# Tuning a minibinder against the glutamate mutase sigma subunit

The target is the glutamate mutase sigma subunit from Fusobacterium nucleatum subsp. nucleatum.

Target sequence: MAKKKIVIGVIGSDCHTVGNKIIHNKLEESGFDVVNIGALSPQIDFINAALETNSDAIIVSSIYGYGELDCQGIREKCNEYGLKDILLYIGGNIGSSNEKWENTEKRFKEMGFDRIYKPGTPIEETIIDLKKDFKI

Starting binder: QNFSKKEMSLLHRRVTQIAMQLIEGERSKEDEELLKQIAKVLGMTEEEFLEIAKKYFEADGEDDFEIIDKFKELMEKLAQKNPELFKKLAAQQ

Computed backbone of the complex, before any changes:
């Protein structure tokens, strides 16, 4: 079987690369092909990478606290470029201590994310979910 | 003062770029001068600020909330204490 291909990166004006490198390695160890666009990546960079590589999923990381701003409109942009049903995940340091997680999760779901991970979620949970969503 | 989330995100980007260029890249006179101004506004040495910025750059999220929060506090302090410098740093280059 051809390996599933996943675009990963750190969205927006976010420079945080350590978690992104760890996610990259864990996904490769789990049998996925990884297209890593790095940090400081606007939405269009994720979309172009997915199109250019014919990728099956996009996983967005946001650490610096402005990920909700950076992700506005991302599903609509995916649709515009022909990635209507691409799997779209987000994790990192999203939400805030001043708000229930369920409210954060709801807003990201309304943005069109298929899976939204609270801070501290082990990458192994994401890998399980990828296998479920890929039906493998 | 009221600072938009977008201006604050651009400030984070610019200040981190300056710090990392000075630590790992080619040092420019412009970046060195900006570092001096940033450190002065924040009431710390340039070395103290660069160490904080390096830890912020290397943060991976979960176990590093304290450094992320610290850096955000410093950026808010910078914006409040010197709005002119803030707007210069937050402007798109």
């Amino acid at each position: 079987m051809a390996k599933k291909k996943i675009v990963i990166g750190v969205i927006g004006s976010d420079c945080h690369t350590v978690g992104n490198k760890i996610i990259h390695n864990k996904l490769e160890e789990s049998g996925f092909d990884v297209v890593n666009i790095g940090a400081l990546s606007p939405q269009i960079d994720f979309i172009n990478a997915a199109l250019e590589t014919n990728s099956d999923a996009i996983i967005v990381s946001s650490i610096y606290g402005y990920g909700e701003l950076d992700c506005q409109g991302i599903r609509e942009k995916c649709n515009e470029y022909g990635l209507k049903d691409i799997l779209l995940y987000i994790g990192g340091n999203i939400g805030s201590s001043n708000e229930k997680w369920e409210n954060t999760e709801k807003r990201f779901k309304e943005m069109g994310f298929d899976r939204i991970y609270k801070p501290g979620t082990p990458i192994e949970e994401t890998i399980i979910d990828l296998k479920k969503d890929f039906k493998i | 003062q009221n600072f938009s989330k977008k201006e604050m995100s651009l400030l984070h980007r610019r200040v981190t770029q300056i710090a990392m260029q000075l630590i790992e890249g080619e040092r420019s006179k412009e970046d060195e001068e900006l570092l001096k101004q940033i450190a002065k506004v924040l009431g710390m040495t340039e070395e103290e600020f660069l160490e904080i910025a390096k830890k912020y750059f290397e943060a991976d999220g979960e176990d590093d909330f304290e450094i992320i929060d610290k850096f955000k506090e410093l950026m808010e302090k910078l914006a409040q204490k010197n709005p002119e410098l803030f707007k210069k740093l937050a402007a798109q280059q």

All structures and effects on binding described here are computed, and none has been tested experimentally.

## Trial 1: F65L

F65L leaves computed binding about level with the starting design, our first reference. That design has no reliably modeled position on the target. In the mutant, the leucine in binder helix 4 only grazes target N93, and it is not kept.

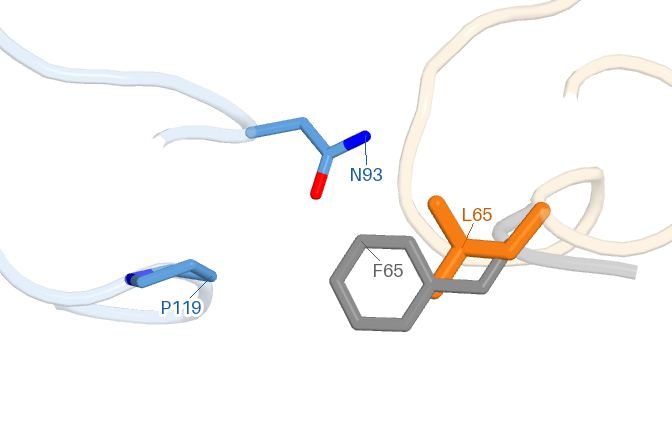
F65L near target N93 and P119, with the old side chain gray, the new one orange and target residues blue. Each close-up shows one of several predicted models, with close polar atoms joined by dashes; some don't hold up in repeat predictions, and the text doesn't count them.

## Trial 2: K5F and Y56S

With K5F and Y56S, the design ranks lower. Binder helix 1 trades a positive charge for an aromatic ring, while helix 3 loses a ring. Neither this variant nor the reference docks convincingly, so contacts cannot explain the drop.

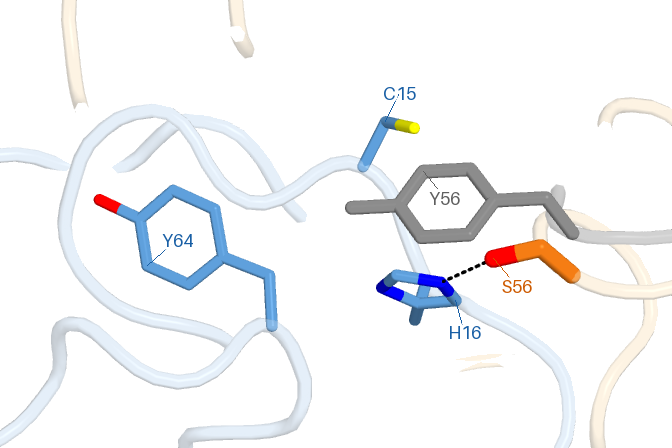
Y56S with target C15, H16 and Y64.

## Trial 3: S9K and H12N

S9K and H12N, both in helix 1, make little difference to the ranking. Binder K9 lies against target Y64 and Y66 and forms a salt bridge with target D70, while binder N12 meets target Y66. Plausible contacts alone evidently do not guarantee progress, and the reference stays.

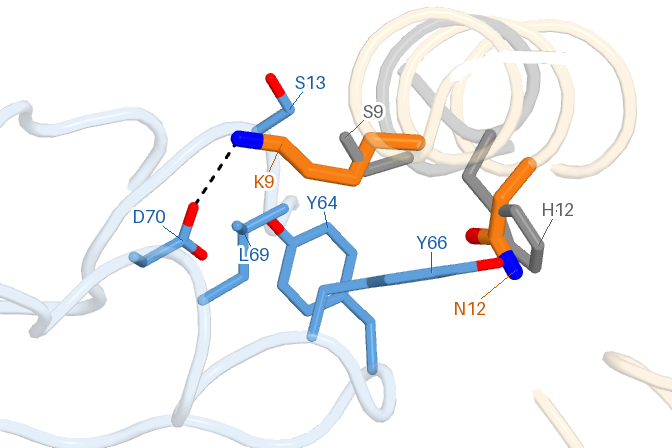
S9K and H12N among target S13, Y64, Y66, L69 and D70.

## Trial 4: D60Q and F65H

Together, D60Q and F65H are expected to hurt binding. One removes a negative charge from a binder loop, and the other puts a more polar ring in helix 4. Without a dependable model of the complex, the cause stays open.

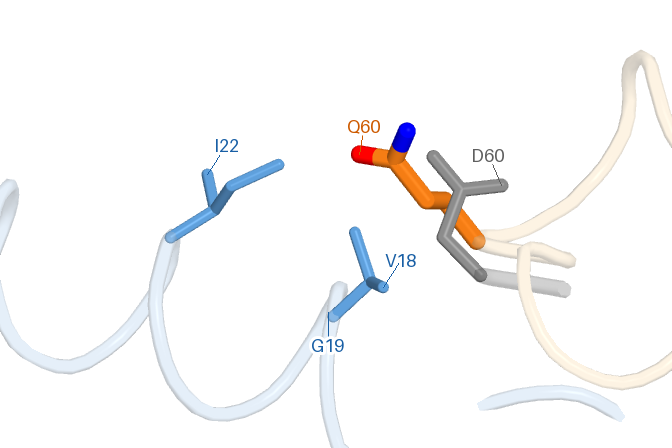
D60Q near target V18, G19 and I22.

## Trial 5: E58S

E58S ranks about the same as the reference and is set aside. Replacing this helix 3 glutamate with a small, neutral serine leaves the binder's placement uncertain.

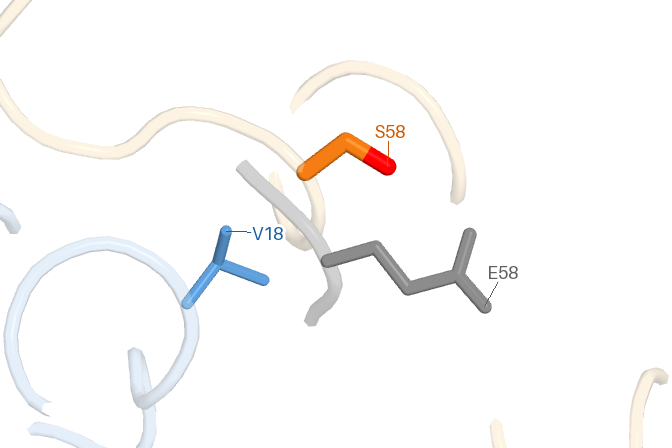
E58S beside target V18.

## Trial 6: D60H and F65V

Combining D60H and F65V barely moves computed binding. The binder's loop gains an imidazole and helix 4 a smaller, branched side chain, but still no clear binding mode emerges.

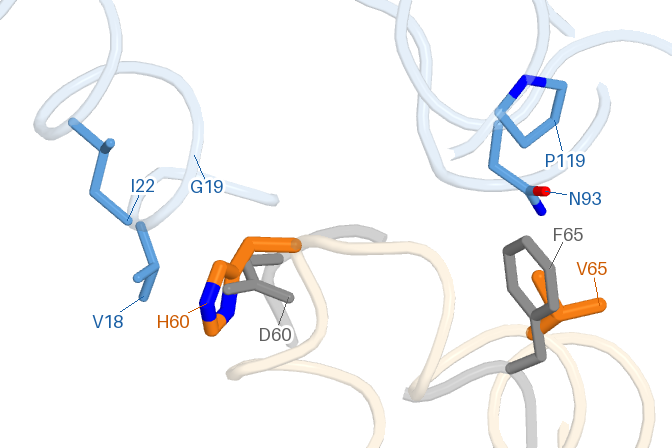
D60H and F65V with target V18, G19, I22, N93 and P119.

## Trial 7: R13D

The R13D mutant is predicted to bind more weakly. It reverses a charge in helix 1 and introduces a residue that generally suits helices poorly. Either could matter, but there are no trustworthy contacts to judge by.

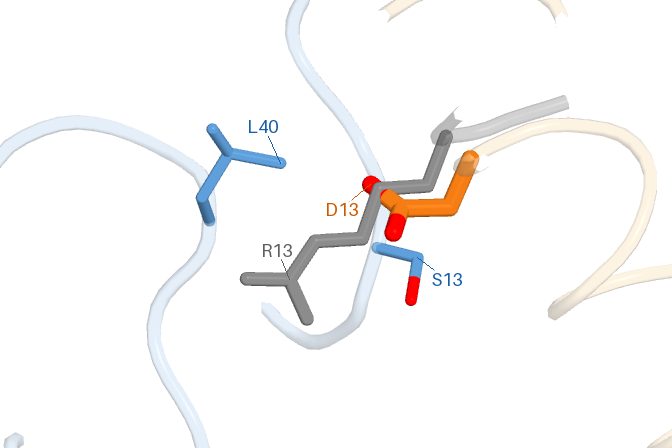
R13D near target S13 and L40.

## Trial 8: F65Y and K72Q

F65Y and K72Q leave the ranking essentially unchanged. Adding a hydroxyl and removing a positive charge along helix 4 does not settle where the binder sits.

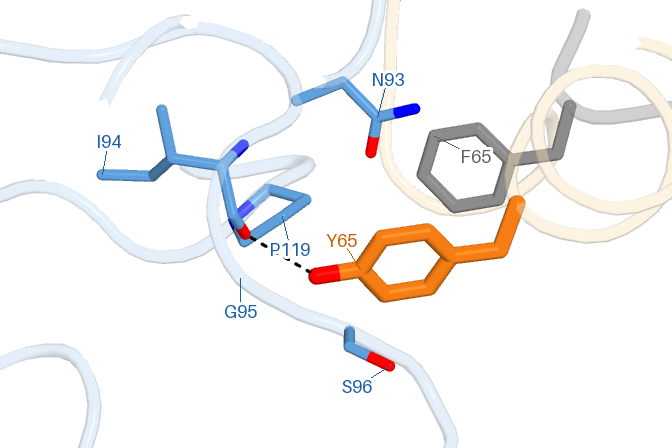
F65Y with target N93, I94, G95, S96 and P119.

## Trial 9: K6I and S9W

After K6I and S9W, computed binding holds roughly steady. The extra hydrophobic surface on helix 1 yields no well-defined complex, and the starting design remains the reference.

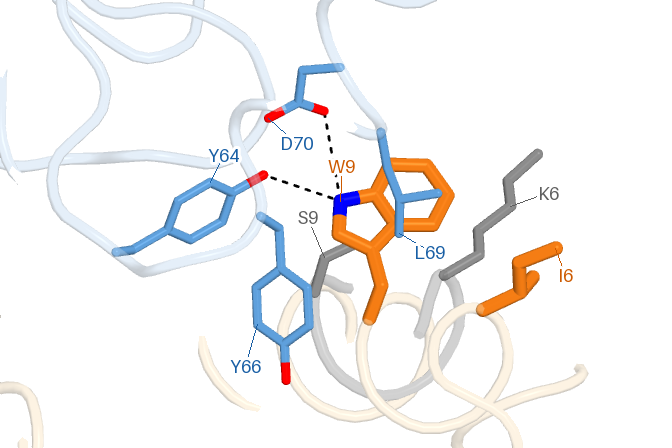
S9W and K6I near target Y64, Y66, L69 and D70.

## Trial 10: H12N and E62F

With H12N and E62F, computed binding goes up sharply, and this design becomes the reference. The binder now has a defined position. Its loop residue F62 rests on target I22 and I23, while its N12 only brushes target Y64 and Y66.

Isoleucines on a target helix offer a nonpolar surface that should suit phenylalanine much better than charged glutamate. That makes F62 a tempting explanation, especially as H12N brings no gain alongside S9K in trial 3, but neither mutation is tested alone, so the credit belongs to the pair.

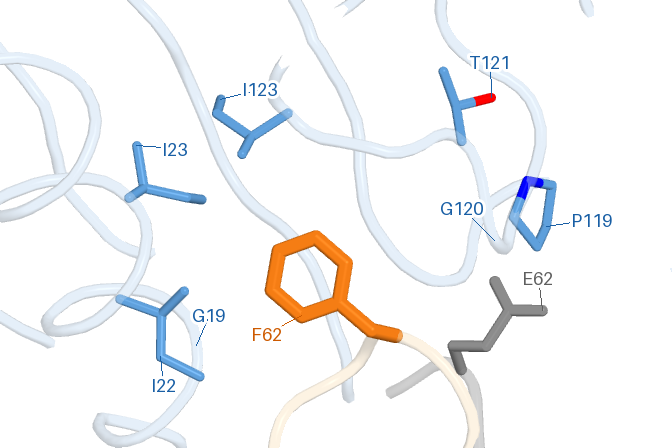
E62F with target G19, I22, I23, P119, G120, T121 and I123.

## Trial 11: E58M and I68Y

The design carrying E58M and I68Y ranks worse. Binder M58 meets target V18 more fully than glutamate does, and binder D60 gains contact with target I22. In helix 4, however, I68 touches target I63 and Y64, whereas Y68 keeps only I63, and binder K72 loses target Y66. The bulkier tyrosine may fit this target loop poorly, though M58 could also be responsible.

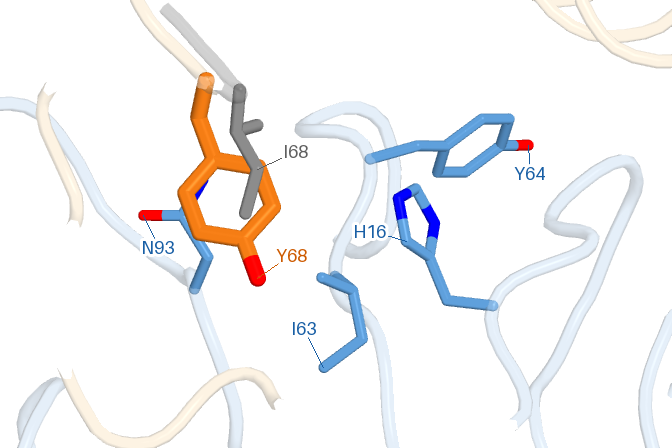
I68Y among target H16, I63, Y64 and N93.

## Trial 12: K72R

K72R is expected neither to help nor to hurt appreciably. Arginine preserves the contact with target Y66 and adds a hydrogen bond to the backbone of target Y64. Binder F62 picks up target G19, and binder F65 shifts from target G120 to G92. Either long, positive side chain seems acceptable, and lysine stays.

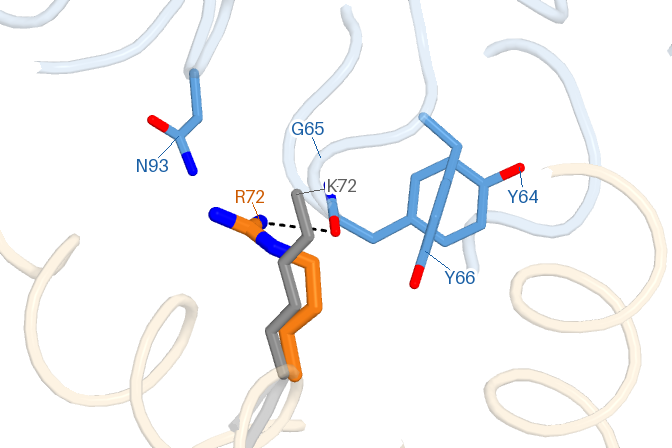
K72R with target Y64, G65, Y66 and N93.

## Trial 13: N12F and Y56I

N12F and Y56I send computed binding down steeply, and the binder's placement becomes unreliable. In the reference, binder N12 lightly touches target Y64 and Y66, while binder Y56 leans on target H16 and hydrogen-bonds to it through the backbone. Isoleucine may fail to replace that flat ring, or phenylalanine may crowd the target tyrosines.

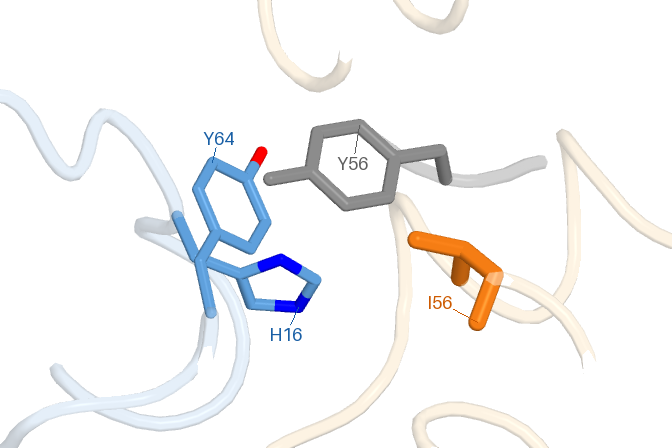
Y56I beside target H16 and Y64.

## Trial 14: K5E and S9M

With K5E and S9M, the binder is predicted to bind more tightly, and both mutations enter the reference. Binder M9 retains serine's contacts with target Y64 and Y66 and also reaches target L69. Binder E5 settles against target Y66, where lysine only skims Y66 and L69.

Elsewhere, binder N12 closes on target Y66 and binder F62 on target G19. Binder R13 gains a hydrogen bond to target S13 but leaves target L40, and binder T16 leaves target C15. Flexible, nonpolar methionine plausibly suits the tyrosine and leucine patch, although its effect cannot be separated from that of K5E.

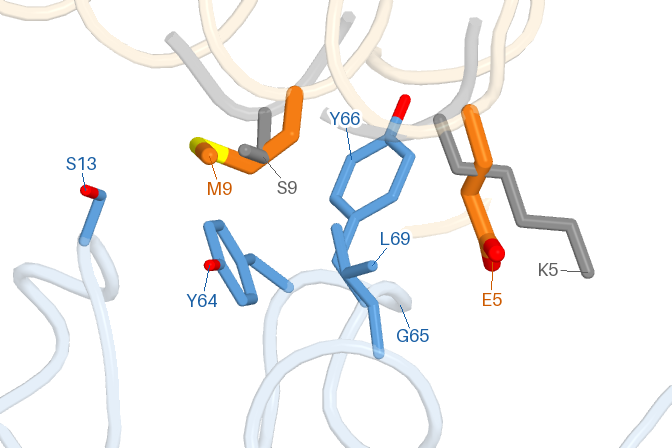
S9M and K5E among target S13, Y64, G65, Y66 and L69.

## Trial 15: E58S

On this reference, E58S ranks higher and is carried forward. Serine, like glutamate, hardly reaches target V18, so the local contact does not explain the gain. Binder I68 regains target Y64 while binder F62 loses target G19, suggesting an indirect adjustment. The same mutation is neutral in trial 5: its effect depends on the surrounding design.

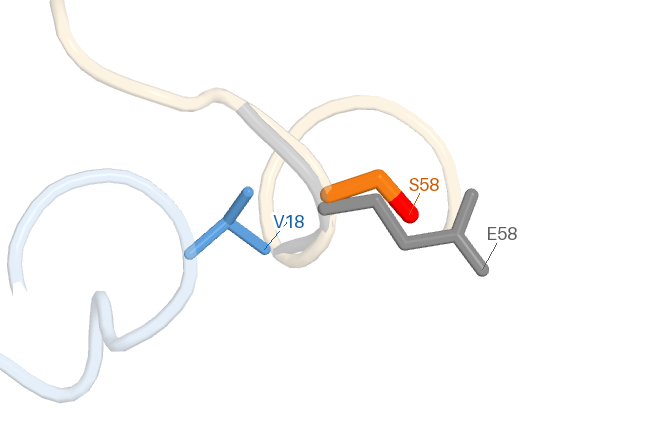
E58S next to target V18.

## Trial 16: E5W and D60H

E5W and D60H are expected to hurt binding severely. In the reference, binder E5 contacts target Y66, and binder D60 sits against target V18 with a backbone-to-backbone hydrogen bond to target G19. The mutant has no dependable docking geometry. Histidine might distort the loop that presents this bond, or tryptophan might be too bulky beside the target tyrosine.

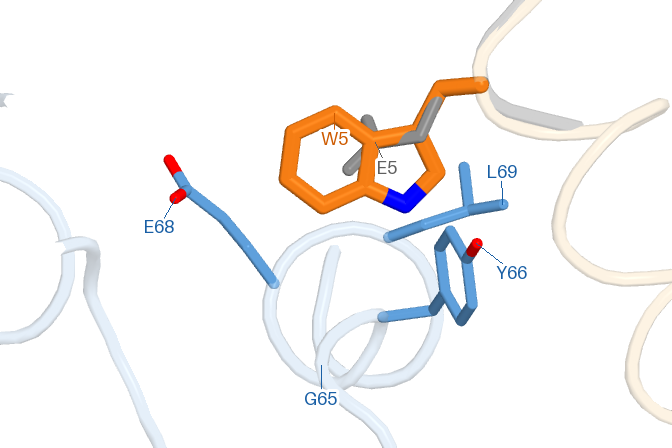
E5W near target G65, Y66, E68 and L69.

## Trial 17: F62I and D69Y

F62I with D69Y ranks about level, so the reference stands. Binder I62 contacts target G19 and I22 in place of phenylalanine's I22 and I23. Binder Y69 stays peripheral, grazing target P119 as well as N93.

Binder K6 gains target L69, binder F65 moves from target G120 to G92, and binder I68 from target Y64 to H16. In this combination, position 62 apparently tolerates a hydrophobic side chain without a ring.

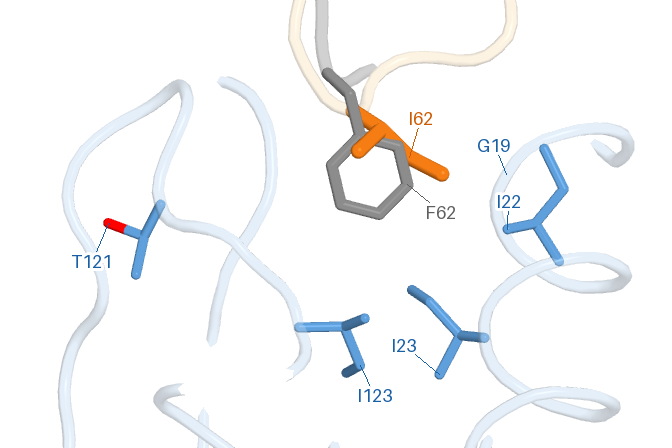
F62I with target G19, I22, I23, T121 and I123.

## Trial 18: M9Y and D60Q

With M9Y and D60Q, the design ranks far lower and can no longer be placed reliably. Rigid tyrosine may not follow target Y64, Y66 and L69 as methionine does. Alternatively, replacing binder D60 may disturb the loop's fit against target V18 and G19. Trial 16 also replaces that aspartate, but neither trial isolates it.

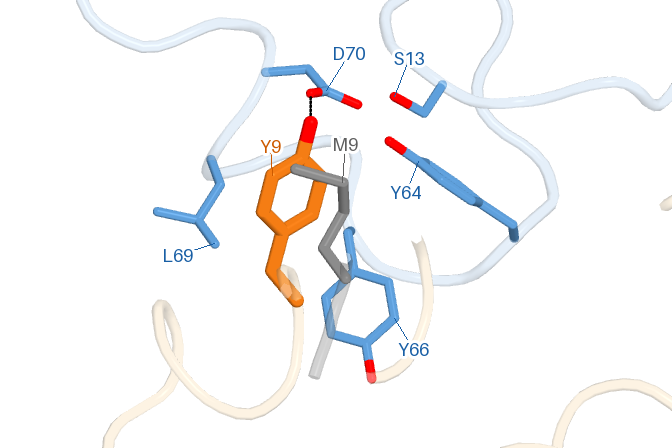
M9Y among target S13, Y64, Y66, L69 and D70.

## What this target wants from a binder

The best design comes from trial 15 and carries K5E, S9M, H12N, E58S and E62F. It ranks far above the start and has a confidently predicted interface.

Final binder: QNFSEKEMMLLNRRVTQIAMQLIEGERSKEDEELLKQIAKVLGMTEEEFLEIAKKYFSADGFDDFEIIDKFKELMEKLAQKNPELFKKLAAQQ

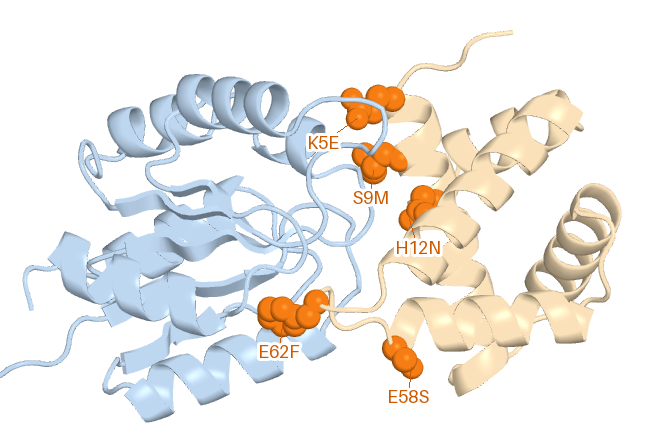
The final complex, with the target pale blue, the binder pale orange and side chains that differ from the start as orange spheres.

The predictions favor a hydrophobic residue at binder position 62, facing target I22 and its neighbors: phenylalanine, or possibly isoleucine. Nearby, they favor serine at binder position 58 and keeping binder D60 against target V18 and G19. The aromatic binder residues Y56 and F57 cover target H16 and C15, respectively.

Around target Y64, Y66 and L69, the favored design places a flexible, nonpolar methionine at position 9. Binder E5, M8 and N12 also meet target Y66, and binder R13 rests on target S13. From binder helix 4, hydrophobic I68 contacts target I63 and Y64, and F65 lies on target N93, P119 and G120. Binder K72 reaches target Y66 and the backbone of target G65, and arginine appears to be a comparable choice there.

The predictions argue against aspartate at binder position 13, at least in the starting design. They also caution against replacing binder Y56 or D60, and against large aromatics at binder positions 5, 9, 12 and 68 once the interface has formed, although these cautions all come from paired mutations.